User: What part of the target's surface does this antibody Fv cover? The target is a glyoxalase from Bacillales.

Target: MELKHINLTVDNIGETREFLQTYFDFTLKTEAGKNPEVLLGKDGFILTLMQGKDVSYPKTFHIGFPQKSKEDVDNIHTSLKVAGYKVPDPKVTPHGYTFYIKAPGNFMIEVLAFI

Starting Fv: VH: EVQLVESGGGLVQPGGSLRLSCAASGFKLGINIMNWVRQAPGKGLEWVGEIQVKAKKGTTHYAESVKGRFTISRDDSKNSLYLQMNSLKTEDTAVYYCARVEYKYIDEKIIDLGFDPWGQGTTVTVSS VL: DIVMTQTPLSLSVTPGQPASISCKSSQSLVNDEGLNLFNWVLQKPGQSPQRLIYEASRRASGVPDRFSGSGSGTDFTLKISRVEAEDVGVYYCMQRYDLSTFGQGTKLEIK

Structure prediction before any mutation:
Amino acid sequence: MELKHINLTVDNIGETREFLQTYFDFTLKTEAGKNPEVLLGKDGFILTLMQGKDVSYPKTFHIGFPQKSKEDVDNIHTSLKVAGYKVPDPKVTPHGYTFYIKAPGNFMIEVLAFI
Amino acid sequence: EVQLVESGGGLVQPGGSLRLSCAASGFKLGINIMNWVRQAPGKGLEWVGEIQVKAKKGTTHYAESVKGRFTISRDDSKNSLYLQMNSLKTEDTAVYYCARVEYKYIDEKIIDLGFDPWGQGTTVTVSS
Amino acid sequence: DIVMTQTPLSLSVTPGQPASISCKSSQSLVNDEGLNLFNWVLQKPGQSPQRLIYEASRRASGVPDRFSGSGSGTDFTLKISRVEAEDVGVYYCMQRYDLSTFGQGTKLEIK
Repeated sequence: MELKHINLTVDNIGETREFLQTYFDFTLKTEAGKNPEVLLGKDGFILTLMQGKDVSYPKTFHIGFPQKSKEDVDNIHTSLKVAGYKVPDPKVTPHGYTFYIKAPGNFMIEVLAFI
Repeated sequence: EVQLVESGGGLVQPGGSLRLSCAASGFKLGINIMNWVRQAPGKGLEWVGEIQVKAKKGTTHYAESVKGRFTISRDDSKNSLYLQMNSLKTEDTAVYYCARVEYKYIDEKIIDLGFDPWGQGTTVTVSS
Repeated sequence: DIVMTQTPLSLSVTPGQPASISCKSSQSLVNDEGLNLFNWVLQKPGQSPQRLIYEASRRASGVPDRFSGSGSGTDFTLKISRVEAEDVGVYYCMQRYDLSTFGQGTKLEIK
């Protein structure tokens, strides 16, 4: 049994979808402007974005994108910095080399490489 | 490995139109500032224009010599950059290169590494 | 527009001897973080241009240490300590401070 689907409620579906397509390799399966929009990730993972109002998440809530290397983490971090996103520097933690970014949909994303 | 490959060059008459393509592999065009640079026969390099990253709305800028005649665009789904050239003149005869601006974040600063990679170029000849 | 002026436009060097190329910009290329938005580019005969030096003095990956860049603001220099046959080509300075512009190029030949 595999976890293959998550729904995230956001107040800005289009902006959140474009962010995920640009930096995290999602493709839009449904027509743009739908509620929900359906995004396909790697290996058939399904992310749905549903319209909400004044959406916020608990501070510790996040979704993660493991990378193959420290260099891959740094490359994504650089791309986000160049684009003007507010991104803390990556740090070494017990589970890896990691940084977090708040997505346009107000949920946190962890980008990491396991030690 | 990162690569850029230009295509669509050819012979066209003055006043004609031509569309160049630049296919990227190994990186995403939408997160990089992309440029067109040309080189007339026996001449130096001349910057033609740029397109900004998608997050900054893909704003374009052009050299004065081509402004109003050339349009840069990209298609993120094909990871391809385009140069639409209209009202071509004989002085537009050149090899056209596409190039990526590379950045690195070092010591809390964004370092501009200049253009890398460059494509192989595609030749445009504007002649009667 | 920022104008980039190279001198000399042509240079003929005996193998093993040093070479020096100057580039002057019409305005300062130093940004608010103190970084020079200035590059050296090499085009070898029959090839596409390739990056040589960025941020005025930093060598790109794979560039031999006989190449060095110096200068800041408006005056920049590229030096080759010992010219080799593979160094022939045209050297361009380029600014990235406001859009992009190139110098006229300096053709390096072996004597």

Model: It covers a mostly helical patch, from target Gln21 to Asp25 and from His77 to Ala83, reaching out to Asp89. All structures and binding outcomes here are computed predictions, not measurements. Numbering runs sequentially along each chain, not by an antibody scheme.

In CDR-H1, heavy Lys28 forms a salt bridge with target Asp25, and heavy Ile31 rests on target Thr22 and Tyr23. In CDR-H2, heavy Lys56 meets target Ala83. CDR-H3 lays heavy Tyr103, Tyr105 and Ile110 along the helix bearing target Lys81 and Val82. Each step is compared with the reference, the best design so far.

User: Would tryptophan's smaller aromatic relative, tyrosine, in place of heavy Ile31 improve on the reference?

Model: No, it is a large predicted setback. Isoleucine sits against target Thr22 and Tyr23, whereas the tyrosine variant has no dependable docked position, leaving no new contacts to explain the loss.

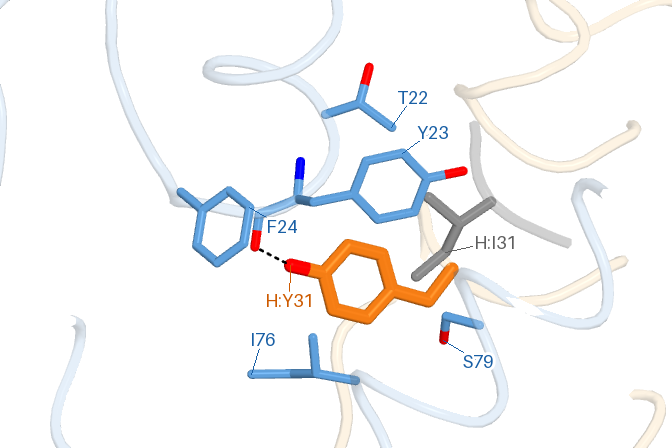
Tyrosine (orange) in place of heavy Ile31 (gray), with target Thr22, Tyr23, Ile76 and Ser79 in blue. In every panel, a dashed line is a polar contact in that particular model; the discussion ignores those that don't recur across predictions.

User: Does a variant with alanine in place of heavy Tyr103 and lysine in place of heavy Tyr105 lose affinity?

Model: Yes, much predicted affinity is lost. Heavy Tyr103 covers target Val82, while heavy Tyr105 lies across target His77, Thr78 and Lys81 and hydrogen-bonds to Asp89. The variant cannot be placed reliably. Removing both rings probably costs packing, but their shares cannot be separated.

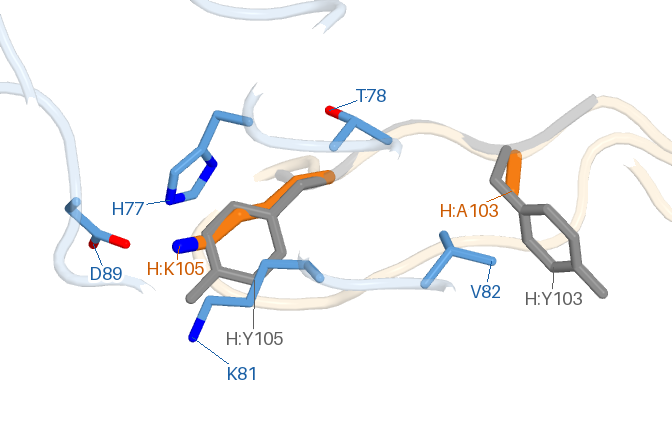
Alanine and lysine in place of heavy Tyr103 and Tyr105, overlaid on the earlier pose, near target His77, Val82 and Asp89.

User: With leucine in place of heavy Lys104, does the Fv bind less or more avidly?

Model: Far less avidly, by prediction. This CDR-H3 lysine only grazes target Thr78, yet with leucine the binding arrangement becomes uncertain. So faint a contact does not explain the drop.

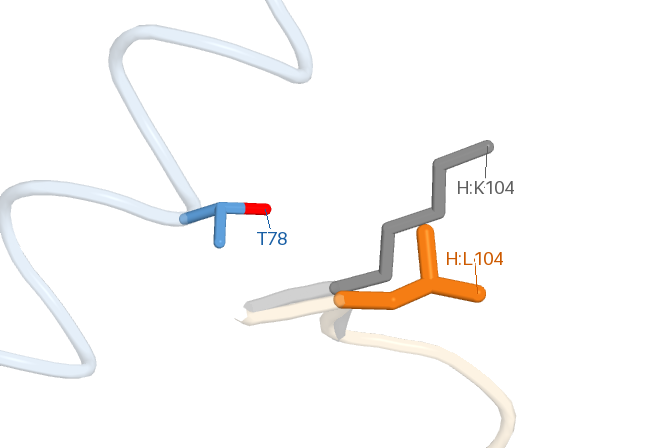
Leucine in place of heavy Lys104, beside target Thr78.

User: Does threonine in place of heavy Ile31 reduce affinity?

Model: No, predicted affinity stays about the same. Threonine touches target Thr22 and Tyr23 as isoleucine does, plausibly because both branch close to the backbone. With nothing gained, the reference keeps isoleucine.

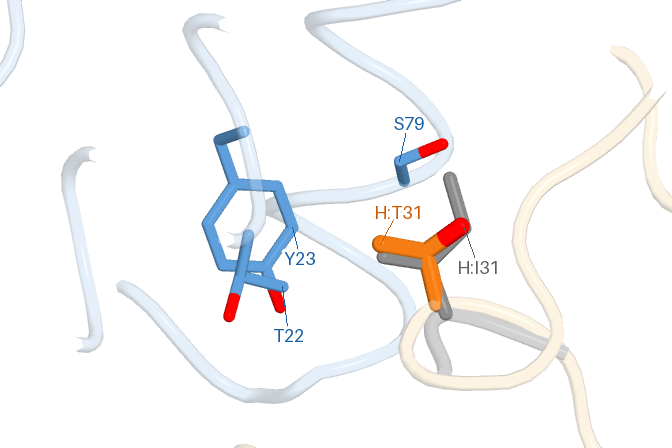
Threonine in place of heavy Ile31, with target Thr22, Tyr23 and Ser79.

User: Evaluate the effect of glutamine in place of heavy Tyr105.

Model: Predicted affinity decreases. Tyrosine spans target His77, Thr78, Lys81 and Asp89, and the glutamine variant has no trustworthy placement. Glutamine can hydrogen-bond, but may be a poor substitute for the ring's broad surface.

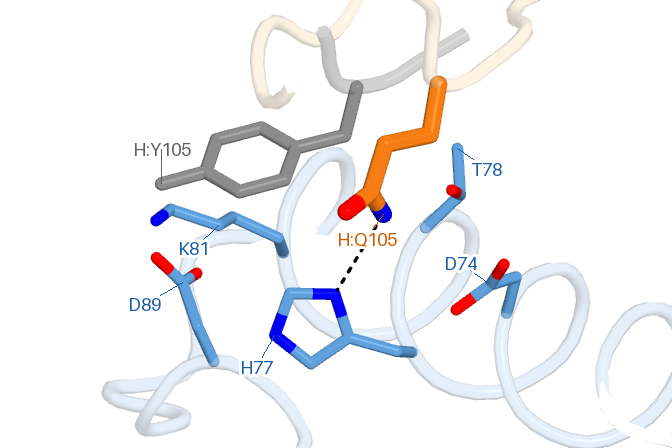
Glutamine in place of heavy Tyr105, with target His77, Thr78, Lys81 and Asp89.

User: Would swapping the reference for a variant with tryptophan in place of heavy Ile31 improve our hit?

Model: Yes, an improvement is predicted. Tryptophan keeps the contact with target Tyr23, reaches Ile76 and Ser79, and hydrogen-bonds to the backbone of Thr22. Its indole seems suited to bridging the two helices, offering both a wide face and an NH donor. Heavy Lys54 also settles against target Thr22. This variant becomes the reference.

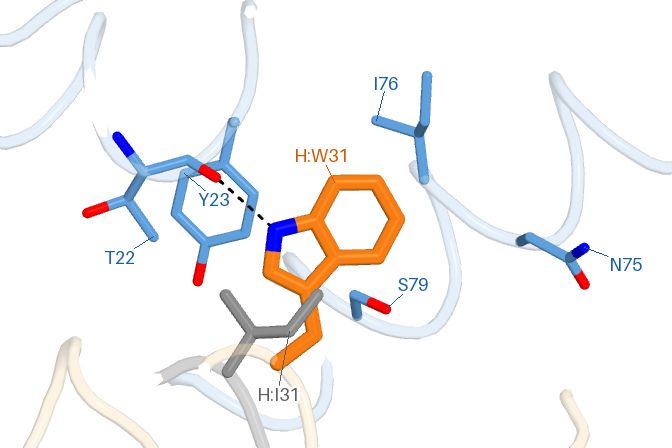
Tryptophan in place of heavy Ile31, with target Thr22, Tyr23, Ile76 and Ser79.

User: Is affinity lost with histidine in place of heavy Lys57 and lysine in place of heavy Ile110?

Model: Yes, the computed loss is large. In the reference, heavy Lys57 in CDR-H2 pairs with target Glu18, and heavy Ile110 leans on target Lys81 and Val82. The variant docks unconvincingly. Either losing the salt bridge or putting a positive charge beside target Lys81 could be responsible.

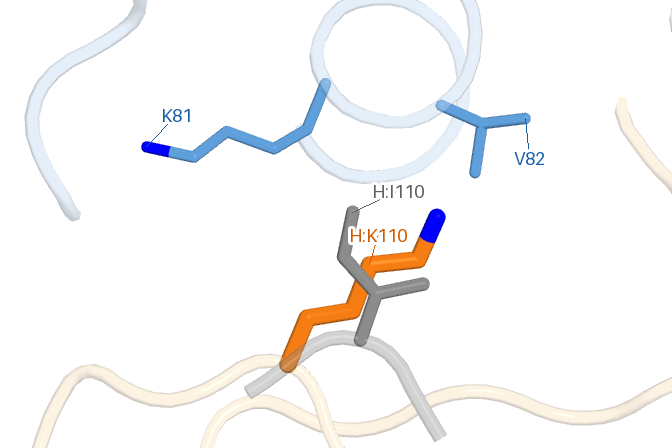
Lysine in place of heavy Ile110, with target Lys81 and Val82.

User: Does tyrosine in place of heavy Lys28 make binding less or more avid?

Model: Less avid, as modelled. The salt bridge to target Asp25 becomes a hydrogen bond. A neutral hydroxyl is probably a weaker partner for that carboxylate than a charged amine.

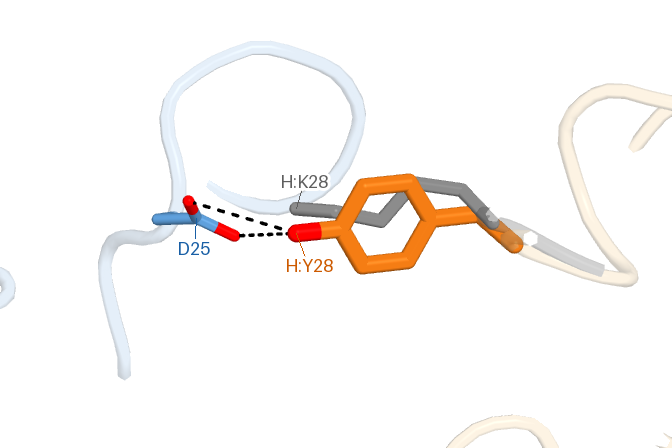
Tyrosine in place of heavy Lys28, with target Asp25.

User: Do methionine in place of heavy Tyr103 and phenylalanine in place of heavy Glu108 reduce affinity?

Model: Yes, they reduce predicted affinity. Methionine still meets target Val82, and phenylalanine, also in CDR-H3, rests on target Asp89, where glutamate brings like charges together. Heavy Ala55 gains contact with target Ala83. These changes look harmless, so the contacts leave the loss unexplained, and neither mutation can be singled out.

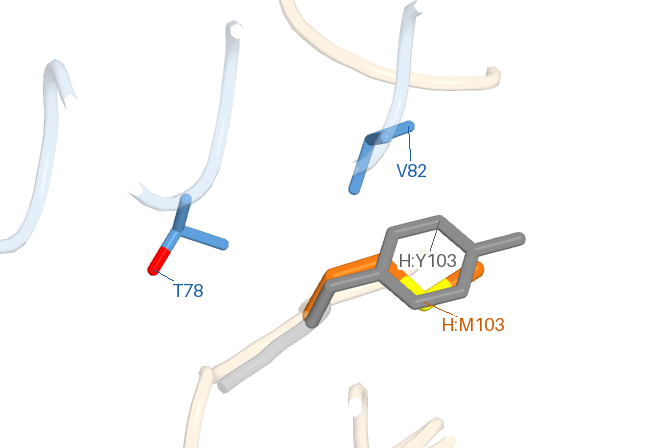
Methionine in place of heavy Tyr103, with target Thr78 and Val82.

User: How does threonine in place of heavy Tyr103 affect affinity?

Model: Computed affinity falls. Threonine keeps the contact with target Val82 and adds Thr78, while target Ala83 trades heavy Lys56 for heavy Ala55. That shift hints that the ring helps seat the neighbouring loop.

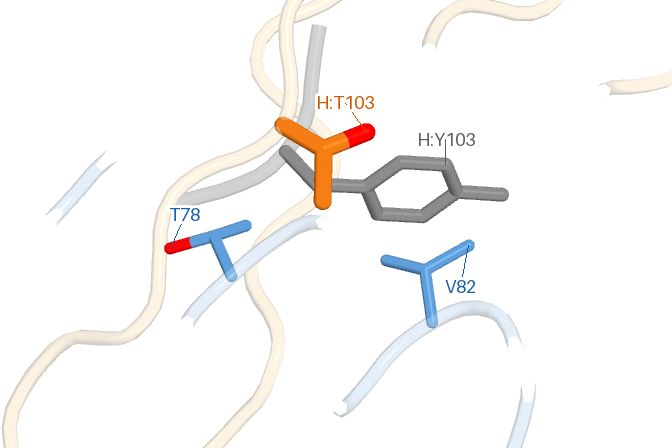
Threonine in place of heavy Tyr103, with target Thr78 and Val82.

User: Would glutamate in place of heavy Tyr105 be an improvement?

Model: No, a severe setback is predicted. Tyrosine lies against target His77 and Lys81 and hydrogen-bonds to Asp89, but no credible complex emerges with glutamate. Besides removing the ring, it may be repelled by target Asp89 and nearby Asp74.

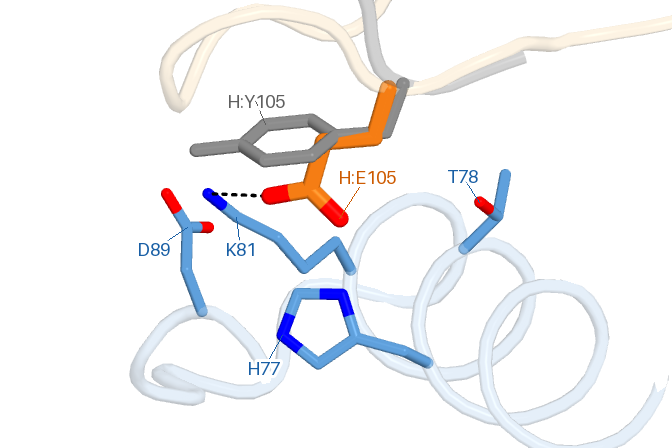
Glutamate in place of heavy Tyr105, with target His77, Lys81 and Asp89.

User: Does the variant with arginine in place of heavy Lys54 lose affinity?

Model: No, it gains predicted affinity. This CDR-H2 lysine simply rests on target Thr22. Arginine does too, but adds a hydrogen bond to it and a salt bridge with target Glu18. The charge is unchanged, so the benefit likely comes from the guanidinium group's reach and multiple donors. Arginine joins heavy Trp31 in the reference.

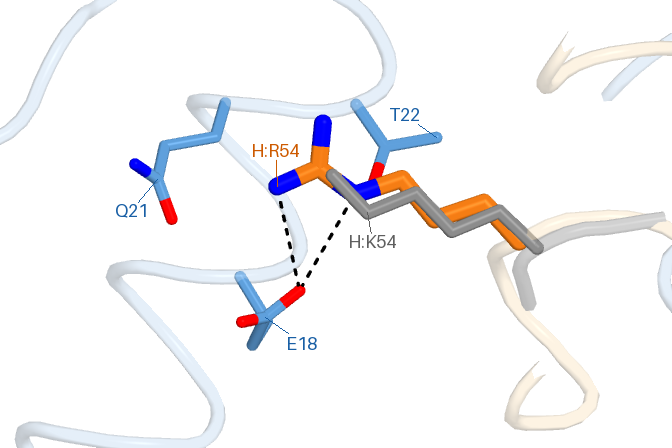
Arginine in place of heavy Lys54, with target Glu18, Gln21 and Thr22.

User: With arginine in place of heavy Tyr105 and alanine in place of heavy Leu113, does the Fv bind less or more avidly?

Model: More avidly, according to the prediction. Where tyrosine reaches target Lys81 and Asp89, arginine turns to target Asp74, forming a salt bridge and a backbone hydrogen bond, and also hydrogen-bonds to His77 and Thr78. Heavy Ile110 shifts from target Val82 to Thr78. Neither residue at heavy position 113 in CDR-H3 touches the target consistently, so arginine's polar network is a plausible cause, though no variant isolates it. Both mutations enter the reference.

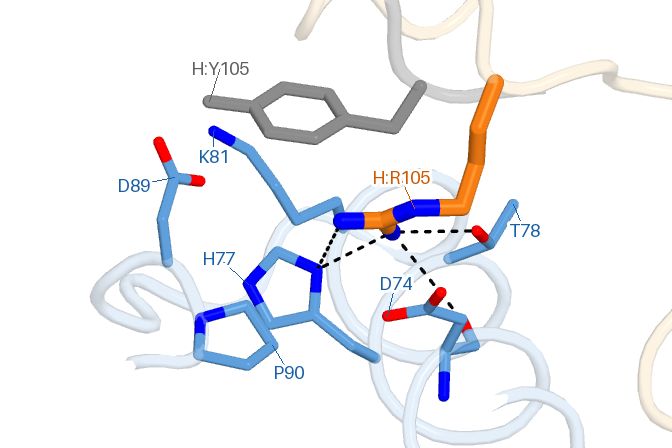
Arginine in place of heavy Tyr105, with target Asp74, His77, Thr78 and Asp89.

User: Does putting isoleucine back in place of heavy Trp31 reduce affinity?

Model: Yes, modelled affinity drops sharply. Tryptophan bonds to the backbone of target Thr22 and contacts Tyr23, Asn75, Ile76 and Ser79, while isoleucine reaches only Tyr23. Heavy Ala55 picks up target Tyr85, but heavy Arg54 loses its bonds to target Glu18 and Thr22, suggesting that tryptophan helps position it.

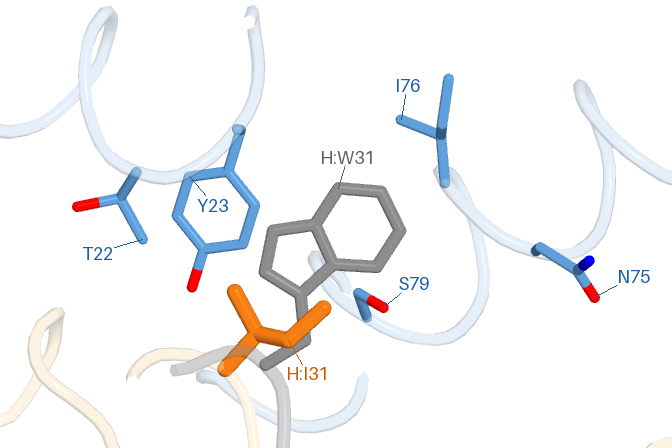
Isoleucine in place of heavy Trp31, with target Thr22, Tyr23, Asn75, Ile76 and Ser79.

User: Evaluate isoleucine in place of heavy Trp31 together with aspartate in place of heavy Arg54.

Model: Expected affinity decreases greatly. Isoleucine again retains only target Tyr23, and heavy Ala55 meets target Tyr85. Aspartate merely brushes target Thr22 and cannot replace the salt bridge to Glu18. Since isoleucine alone is already very costly, aspartate's share is unclear.

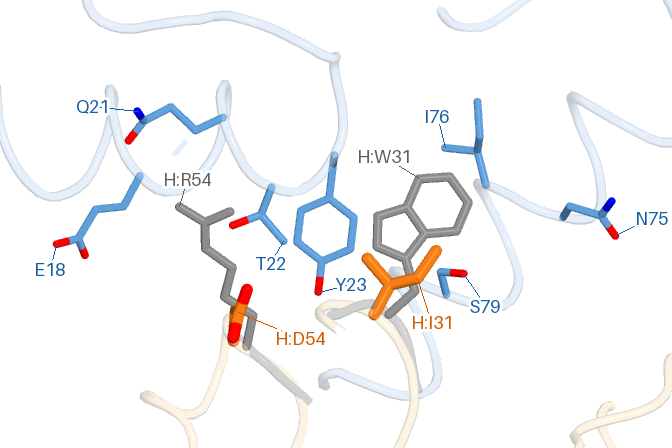
Isoleucine and aspartate in place of heavy Trp31 and Arg54, with target Glu18, Thr22, Tyr23 and Ile76.

User: Would leucine in place of heavy Tyr103 and valine in place of heavy Arg105 improve our hit?

Model: No, they bring a major predicted setback. Leucine still touches target Val82. Valine sits against target His77, Thr78 and Lys81, but lacks arginine's hydrogen bonds and salt bridge. Heavy Glu108 gains bonds to target Lys81 and Asp89, while heavy Arg54 lets go of target Thr22 and heavy Ala55 replaces heavy Val53 on target Ala83. The missing polar network may matter, though either mutation could contribute.

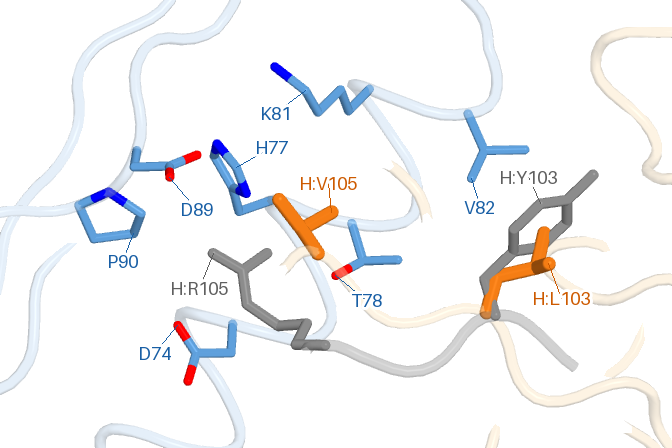
Leucine and valine in place of heavy Tyr103 and Arg105, with target Asp74, His77, Thr78 and Val82.

User: Is affinity lost with valine in place of heavy Trp31?

Model: Yes, the predicted loss is steep. Of tryptophan's partners, valine keeps only target Tyr23, apparently being too short to span the helices. Heavy Ala55 gains target Tyr85, but heavy Arg54 loses its salt bridge with target Glu18 and lies near the like charge of target Arg17.

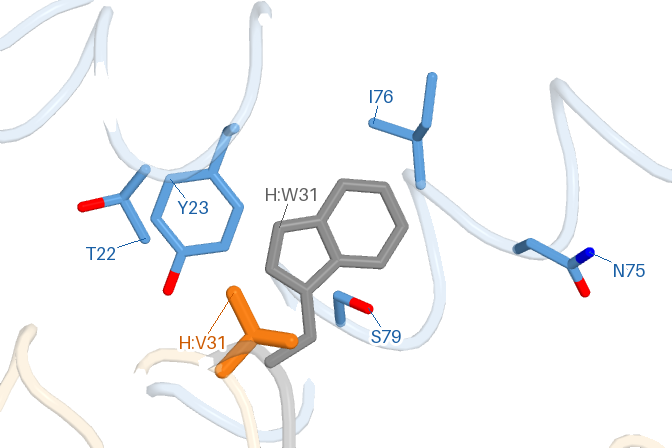
Valine in place of heavy Trp31, with target Thr22, Tyr23, Asn75, Ile76 and Ser79.

User: Which design comes out best overall?

Model: The one with tryptophan in place of heavy Ile31, arginine in place of both heavy Lys54 and Tyr105, and alanine in place of heavy Leu113. Its light chain is unchanged. It is predicted to bind far better than the starting Fv, with a confidently modelled interface.

Final Fv: VH: EVQLVESGGGLVQPGGSLRLSCAASGFKLGWNIMNWVRQAPGKGLEWVGEIQVRAKKGTTHYAESVKGRFTISRDDSKNSLYLQMNSLKTEDTAVYYCARVEYKRIDEKIIDAGFDPWGQGTTVTVSS VL: DIVMTQTPLSLSVTPGQPASISCKSSQSLVNDEGLNLFNWVLQKPGQSPQRLIYEASRRASGVPDRFSGSGSGTDFTLKISRVEAEDVGVYYCMQRYDLSTFGQGTKLEIK

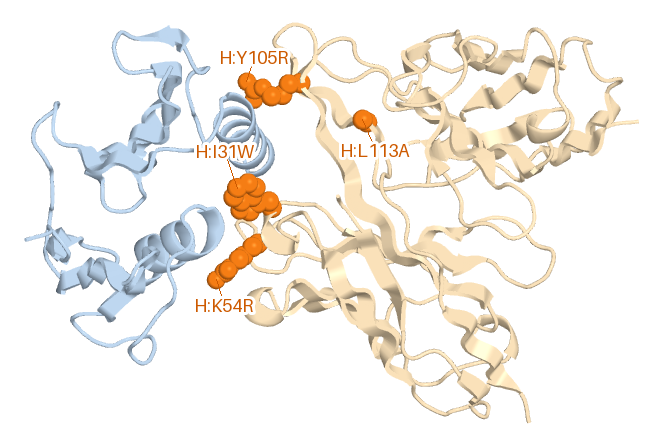
The final complex, with the target pale blue, the binder pale orange and the mutated side chains as orange spheres.

User: What does this target want from a binder?

Model: The predictions favor tryptophan at heavy position 31, spanning target Tyr23 and Ile76 and bonding to the Thr22 backbone. Around it they favor positive side chains that reach the target's acids: heavy Lys28 for Asp25, heavy Arg54 for Glu18, and heavy Arg105, assessed only alongside heavy Ala113, for Asp74. Heavy Tyr103 and Ile110 cover target Val82, Thr78 and Lys81, while heavy Val53 and Lys56 meet target Ala83.

They disfavor small branched residues or tyrosine at heavy 31, tyrosine at heavy 28, threonine at heavy 103, and glutamine or glutamate at heavy 105. They also favor lysine over leucine at heavy 104, even though it scarcely reaches the target.